# Side-chain replacements in a minibinder against a SigE family sigma factor

The target was a SigE family RNA polymerase sigma factor from Actinomycetes.

Target sequence: MQDRDTEFGEFLESRAVVMRRTAYLLCGGDWHRAEDLVQTTLTKIYVAWSRIRRDGSVDAYSHKIMVRAAIDESRRAYRRREAVVGDVPELETRPGAGVEDAVDVRRALAQLPAGQRAVVVLRYWEDLSVAETAAALGKSEGTIKSQSAKGLASMRRLLSPSSGDRTEAGEP

Starting binder sequence: PNYLFMFLKEMAELDPSAKSIRFVFAIMSPESLAKLLKGLTEEQIAQFTPEQQKAIRERKELVQ

The predicted pose of the binder on its target:
Amino acid sequence: MQDRDTEFGEFLESRAVVMRRTAYLLCGGDWHRAEDLVQTTLTKIYVAWSRIRRDGSVDAYSHKIMVRAAIDESRRAYRRREAVVGDVPELETRPGAGVEDAVDVRRALAQLPAGQRAVVVLRYWEDLSVAETAAALGKSEGTIKSQSAKGLASMRRLLSPSSGDRTEAGEP
Amino acid sequence: PNYLFMFLKEMAELDPSAKSIRFVFAIMSPESLAKLLKGLTEEQIAQFTPEQQKAIRERKELVQ
């Protein structure tokens, strides 16, 4: 019988940095939310540790738990922001409202629906196959392929400079 | 444009390995990626880790 807390501690040490990076992407580039997501995810893994170890790969279950927690956290954060403020521009006032062609990396990730963002992150950041991603999310391979295509198309559109109009701010 | 380079650099700082570079290569359109890579100067490339520089230079040769 292995000491459960020791096994979990070793898992934490080997995975925490990677989990924070993946959480950052899942949270649309928000480190504060990413740290909360990691803490929530680790708590859920710890509570279910014995079952997860018995049933299969800890990594596969960790992805599933983290993505579900990210979706739940996005729903709570949305409701909280709706009650307090809309999309808050922090202190630095933007010079011109008509020059919103500065593509914020965080905004590009955040604009994807949470499901598409999760698929893009698992497929292309974690290098999971379509089949592995489908298993982790409990969805069909067809759904994963469709969400990948939609997510990539959106990212590519959001990260593409349009010819001239949106790049004026970047031309000194 | 500056924002494509800033995006690449922001992602590169997330993970010092080539993983972050390959992610950017996967999520950018071929057109935007080609523009980014052709426009990178040696001074800009030097800001990345050696592993990242290798990945960037290898891909840059492919768009030449």

All structures and effects on binding described here were predicted by computation, not measured in the laboratory.

## The first helix

The first variant put isoleucine in place of the binder's Leu4, leucine in place of Met6, methionine in place of Phe7 and glutamine in place of Leu14. Leu4 had only grazed the target and Met6 had made no lasting contact. Phe7 had rested on target Val105 and Leu159, and Leu14 on target Arg21, Tyr24, Leu25, Trp31 and Trp125.

The modelled interface improved, and this variant became the current lead. Ile4 and Leu6 made no stable contact, Met7 kept the phenylalanine's partners, and Gln14 retained only Tyr24 and a backbone hydrogen bond to Arg21. Binder Glu10 gained hydrogen bonds to the target backbone at Val105 and Arg106. These may have helped, but no single replacement could be credited.

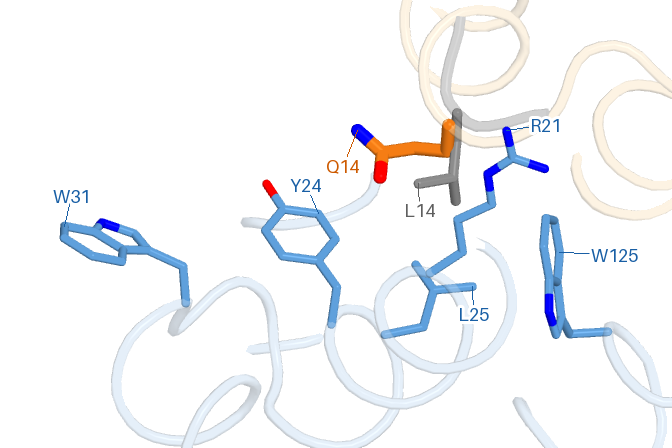
Glutamine in place of Leu14 beside target Arg21, Tyr24, Leu25, Trp31 and Trp125, with the old side chain gray, the new one orange and target residues blue. The close-ups each come from a single predicted structure, whose polar contacts are dashed; only those that persist from model to model count as bonds in the text.

## The second helix and its surroundings

Isoleucine was next tried in place of binder Phe23, whose ring lay against target Val120, Tyr124 and Trp125. The modelled interface deteriorated sharply, and the binder could not be placed with confidence. A shorter, branched side chain probably could not fill the space that the flat ring had occupied.

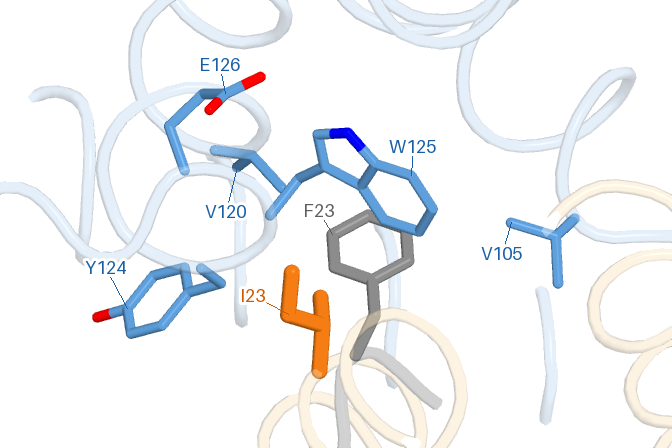
Isoleucine in place of Phe23, overlaid on the earlier pose, near target Val120, Tyr124 and Trp125.

Another variant combined lysine in place of binder Glu10, proline in place of Asp15, leucine in place of Ile27 and tyrosine in place of Leu36. Glu10 had bonded to the target backbone, and Asp15 had formed a salt bridge with target Arg21. Ile27 had touched target Val105, Met155 and Leu159, while Leu36 had met target Pro161. A large deterioration of the modelled interface followed, leaving no reliable pose. Polar anchors and hydrophobic packing had changed together, so the cause could not be singled out.

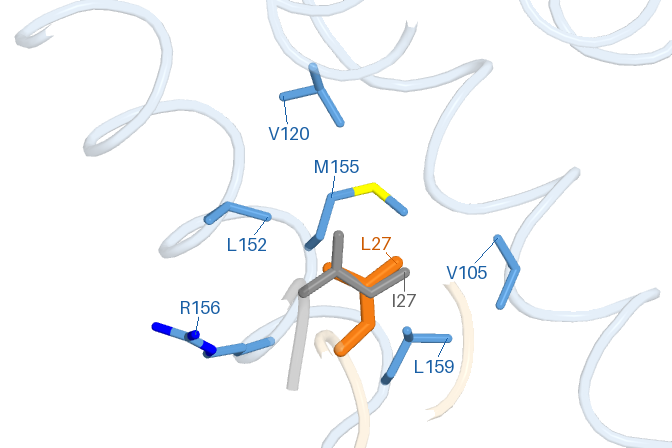
Leucine in place of Ile27 among target Val105, Val120, Leu152, Met155, Arg156 and Leu159.

With asparagine in place of binder Ser20, a small residue lying against target Trp125, the modelled interface deteriorated greatly. Asn20 still touched Trp125, but binder Glu10 lost its contact with target Asp104 and its bond to the Val105 backbone. The larger side chain may have shifted the binder, although the local contacts did not explain so large an effect.

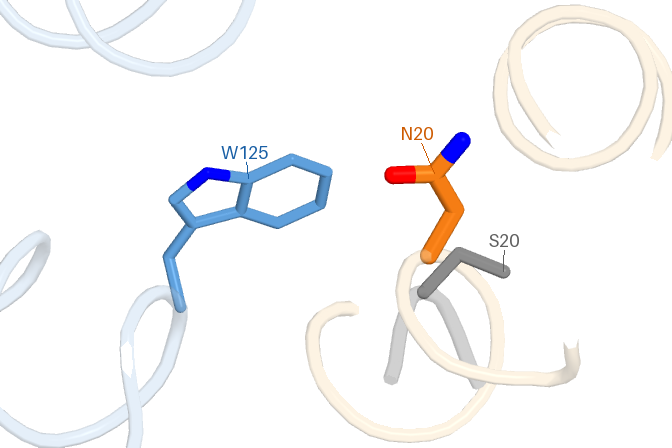
Asparagine in place of Ser20 beside target Trp125.

Tyrosine was introduced in place of binder Ala26, which rested on target Tyr124 and hydrogen bonded through its backbone to target Arg156. The modelled interface deteriorated. Tyr26 kept those interactions and found no new partner, while binder Glu10 lost its bonds to the target backbone. Accommodating the ring may have displaced the first helix.

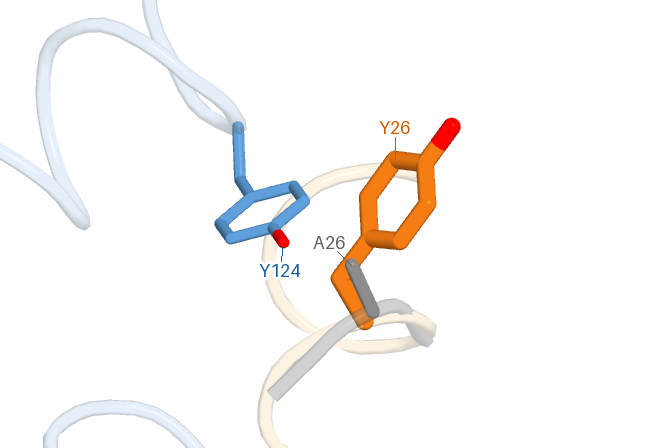
Tyrosine in place of Ala26 beside target Tyr124.

Methionine in place of Phe23 offered a flexible chain at the binder's contact with target Val120, Tyr124 and Trp125. The modelled interface deteriorated severely, with no dependable placement of the binder. As with isoleucine, hydrophobicity alone seemed insufficient without an aromatic ring's breadth and rigidity.

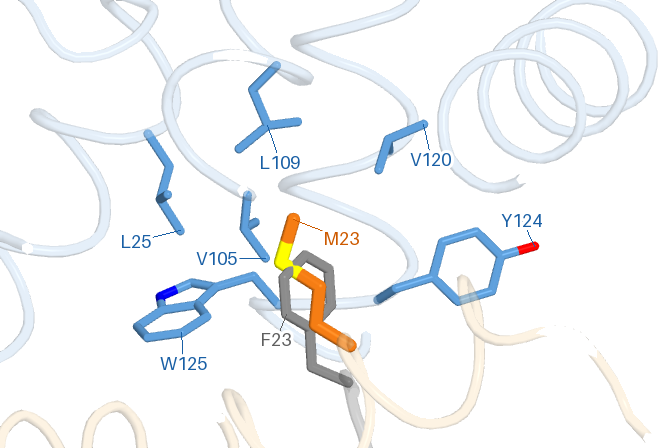
Methionine in place of Phe23 among target Leu25, Val105, Leu109, Val120, Tyr124 and Trp125.

## Contacts around target Leu159

The next variant carried leucine in place of binder Met7, which had touched target Val105 and Leu159. The modelled interface improved, and Leu7 was carried forward in the current lead. It kept Leu159 and lay against target Asp104 instead of Val105. Leucine has fewer conformations to give up on binding and generally suits helices, which may have mattered more than the modest change in contacts.

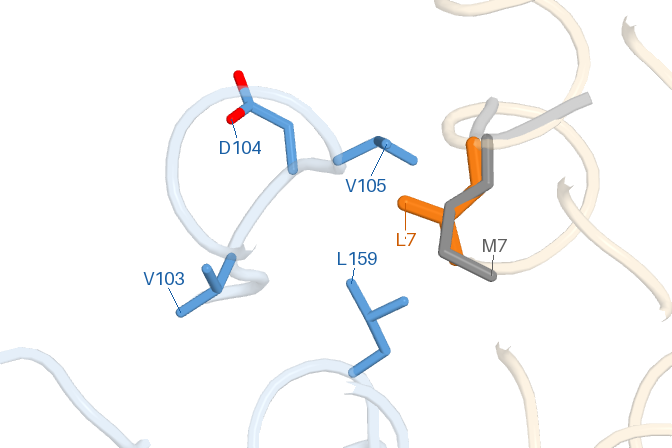
Leucine in place of Met7 near target Val103, Asp104, Val105 and Leu159.

Glutamate was then placed among target Val105, Met155 and Leu159, in place of binder Ile27. This caused a steep deterioration of the modelled interface, and no credible pose remained. Burying a carboxylate among these nonpolar side chains would probably strip it of water without supplying a compensating partner.

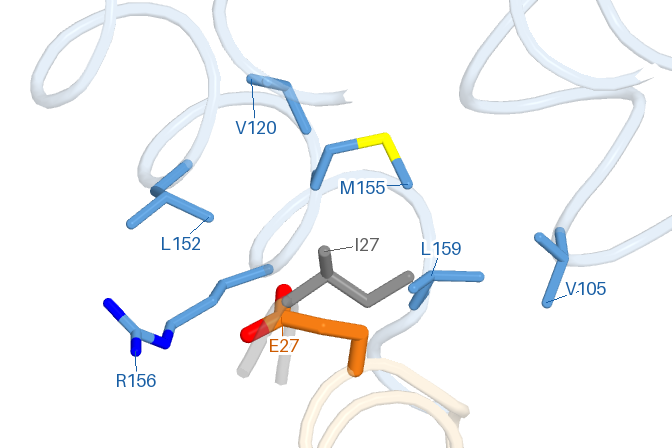
Glutamate in place of Ile27 among target Val105, Val120, Leu152, Met155, Arg156 and Leu159.

One variant had lysine in place of binder Tyr3, asparagine in place of Ser29, lysine in place of Ala34 and serine in place of Thr49. Tyr3 had contacted target Ala102, Leu159 and Pro161 and hydrogen bonded to the Val103 backbone. Ser29 had touched target Arg156, whereas Ala34 and Thr49 had no persistent target contact.

The modelled interface deteriorated markedly. Lys3 only brushed Ala102, Asn29 scarcely reached Arg156, and Lys34 and Ser49 stayed out of the interface. Binder Glu10 also lost its bonds to the target backbone. Removal of the tyrosine was a plausible cause, though it was not tested alone.

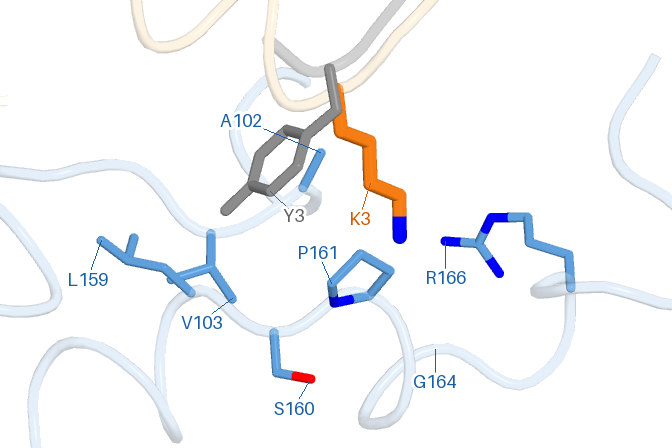
Lysine in place of Tyr3 near target Ala102, Val103, Leu159, Ser160 and Pro161.

Phenylalanine in place of binder Tyr3 was combined with arginine in place of Gln14, glycine in place of Ser32 and histidine in place of Leu36. Besides Tyr3's contacts, this put in play Gln14's with target Arg21 and Tyr24, Ser32's faint ones with target Ser160 and Pro161, and Leu36's with Pro161.

Here the modelled interface deteriorated heavily. Phe3 lay against Val103, Leu159 and Pro161 but lacked the hydrogen bond, and Arg14 touched only target Trp31. Gly32 made no lasting contact and His36 hardly met Pro161. Several losses along the binding face may have added up.

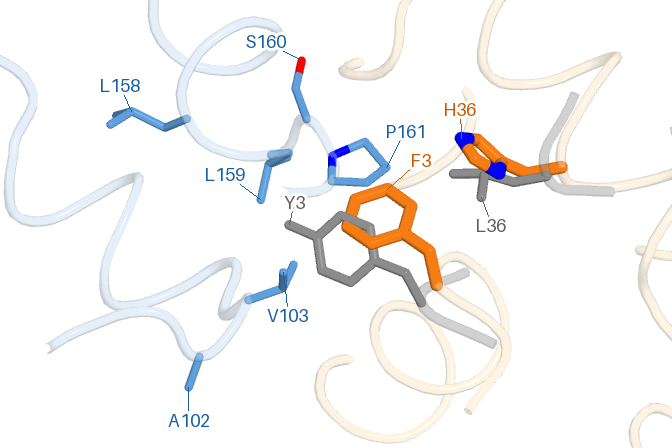
Phenylalanine in place of Tyr3 and histidine in place of Leu36 near target Ala102, Val103, Leu159 and Pro161.

## The patch around target Arg21 and Trp125

Leucine was tried in place of binder Asp15, the loop residue that touched target Trp125 and paired with target Arg21. The modelled interface deteriorated. Leu15 spread across Arg21, Tyr24, Leu25, Trp31 and Trp125, but the salt bridge was gone, as were the bonds from binder Tyr3 and Glu10 to the target backbone at Val103 and Val105. The wider packing apparently did not repay these polar losses.

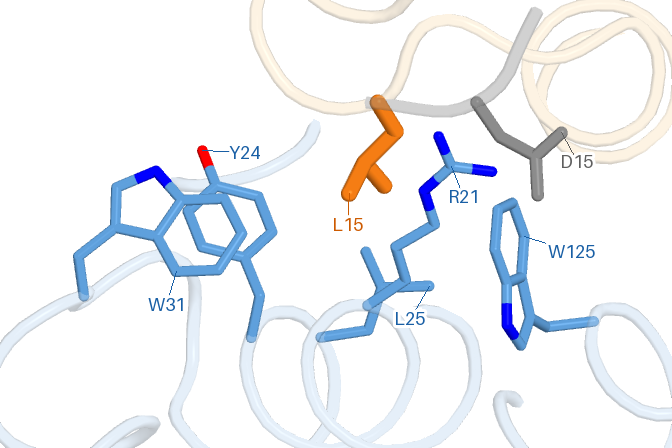
Leucine in place of Asp15 beside target Arg21, Tyr24, Leu25, Trp31 and Trp125.

Leucine in place of binder Gln14 restored the starting residue where glutamine had touched target Tyr24 and bonded through its backbone to Arg21. The modelled interface improved, making this variant the current lead. Leu14 kept the backbone bond and again packed against Arg21, Tyr24, Leu25, Trp31 and Trp125. This largely aromatic and aliphatic patch probably suited leucine better than an amide, suggesting that the first variant had improved despite its glutamine.

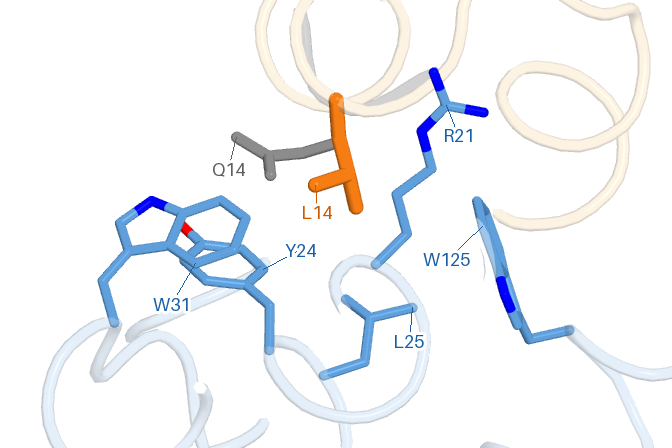
Leucine in place of Gln14 beside target Arg21, Tyr24, Leu25, Trp31 and Trp125.

A further variant had leucine in place of binder Lys19, glutamate in place of Arg22, isoleucine in place of Phe23 and phenylalanine in place of Met28. Lys19 had lain on target Trp125 and formed a salt bridge with Glu126, while Arg22 had no regular partner. Phe23 had met target Val120, Tyr124 and Trp125. Met28 had touched target Leu159 and bonded through its backbone to Arg156.

The deterioration of the modelled interface was large, and the binder's position became uncertain. Ile23 alone had done the same in an earlier lead and could have sufficed, so little could be inferred about the other replacements.

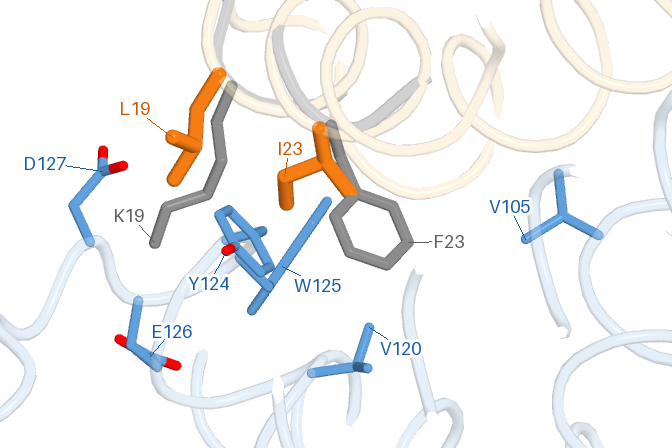
Isoleucine in place of Phe23 and leucine in place of Lys19, overlaid on the earlier pose, near target Val120, Tyr124, Trp125 and Glu126.

Tryptophan in place of binder Lys19 was then tested alone, at the contact with target Trp125 and Glu126. The modelled interface deteriorated substantially. Trp19 packed on target Trp125 and Asp127 and hydrogen bonded to the Trp125 backbone, but the salt bridge disappeared, along with binder Tyr3's bond to target Val103. This acidic edge seemed to prefer a positive charge to a bulky ring.

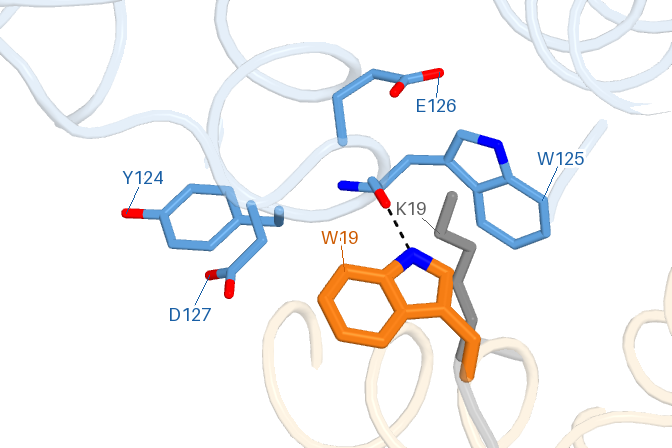
Tryptophan in place of Lys19 beside target Tyr124, Trp125, Glu126 and Asp127.

Aspartate was put in place of binder Ser20, which by then only skimmed target Trp125. The modelled interface deteriorated strongly, even though Asp20 formed a salt bridge with target Arg21 and a hydrogen bond with Trp125. Farther away, binder Tyr3 lost its bond to target Val103, and Leu7 moved from target Asp104 and Leu159 to Val105. Together with the asparagine result, this suggested that a polar group larger than serine's disturbed the binder's seating.

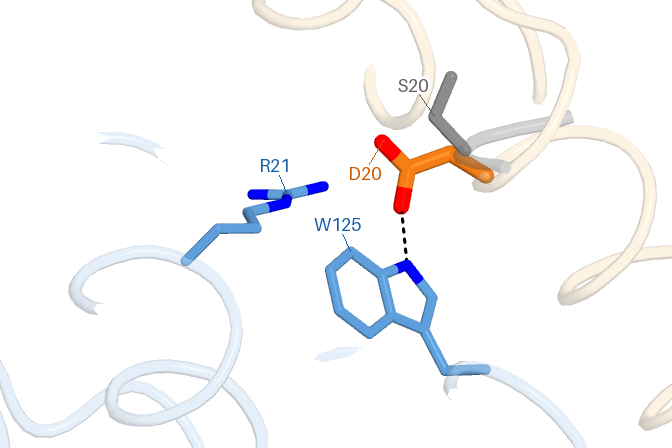
Aspartate in place of Ser20 beside target Arg21 and Trp125.

Glutamate in place of binder Phe23 brought a charge to the surface formed by target Val120, Tyr124 and Trp125. The modelled interface deteriorated drastically and yielded no trustworthy pose. Like isoleucine and methionine, glutamate lacked the ring, and it probably added the cost of burying a charge.

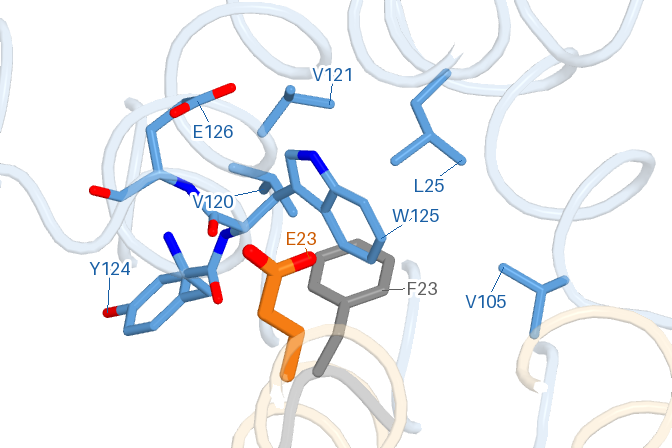
Glutamate in place of Phe23, overlaid on the earlier pose, near target Val120, Tyr124, Trp125 and Glu126.

## The target backbone at Val105 and Arg106

Tyrosine was examined in place of binder Glu10, which bonded to the target backbone at Val105 and Arg106 while lying close to the like charge of target Asp104. The modelled interface deteriorated by a wide margin. Tyr10 touched Val105 and hydrogen bonded to target Tyr24, but the backbone bonds were lost, and binder Tyr3 and Leu7 also gave up contacts. The carboxylate's hold on the backbone probably outweighed any repulsion from Asp104.

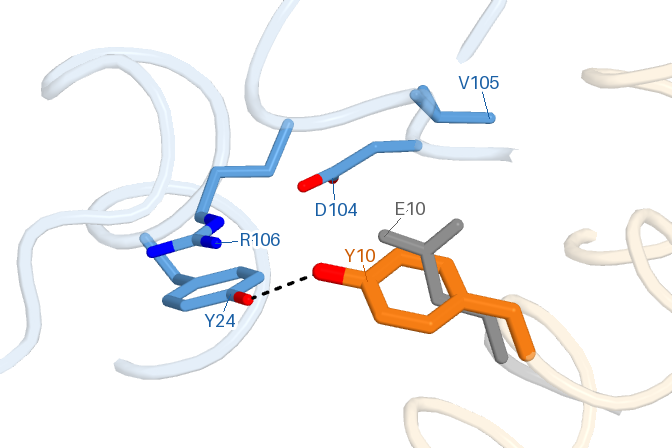
Tyrosine in place of Glu10 near target Tyr24, Asp104, Val105 and Arg106.

## The interface as a whole

The best design was the lead with Leu14 restored. It differed from the start by isoleucine in place of Leu4, leucine in place of Met6 and leucine in place of Phe7. Its modelled interface was greatly improved over the starting one and was predicted with confidence.

Final binder sequence: PNYIFLLLKEMAELDPSAKSIRFVFAIMSPESLAKLLKGLTEEQIAQFTPEQQKAIRERKELVQ

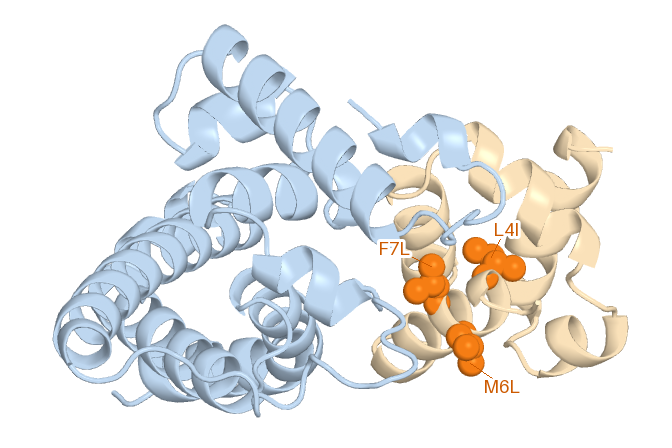
The final complex, with the target pale blue, the binder pale orange and side chains that differ from the start as orange spheres.

The predictions favored a hydrophobic center with closely matched shapes: binder Phe23 against target Val120, Tyr124 and Trp125, Ile27 against target Met155 and Leu159, Leu14 on the target's Tyr24 and Trp31 patch, and Leu7 beside target Leu159. Around it they favored specific polar partners, with binder Glu10 on the target backbone at Val105 and Arg106, Asp15 opposite target Arg21, and Lys19 opposite target Glu126. Binder Tyr3 appeared useful for both its ring and its bond to target Val103, although it was never replaced alone.

The predictions argued against a nonaromatic side chain at binder position 23, a buried charge at 23 or 27, and larger residues in place of Ser20 or Ala26. They also disfavored trading the charges at binder positions 10, 15 and 19 for hydrophobic bulk, even when doing so created new local contacts.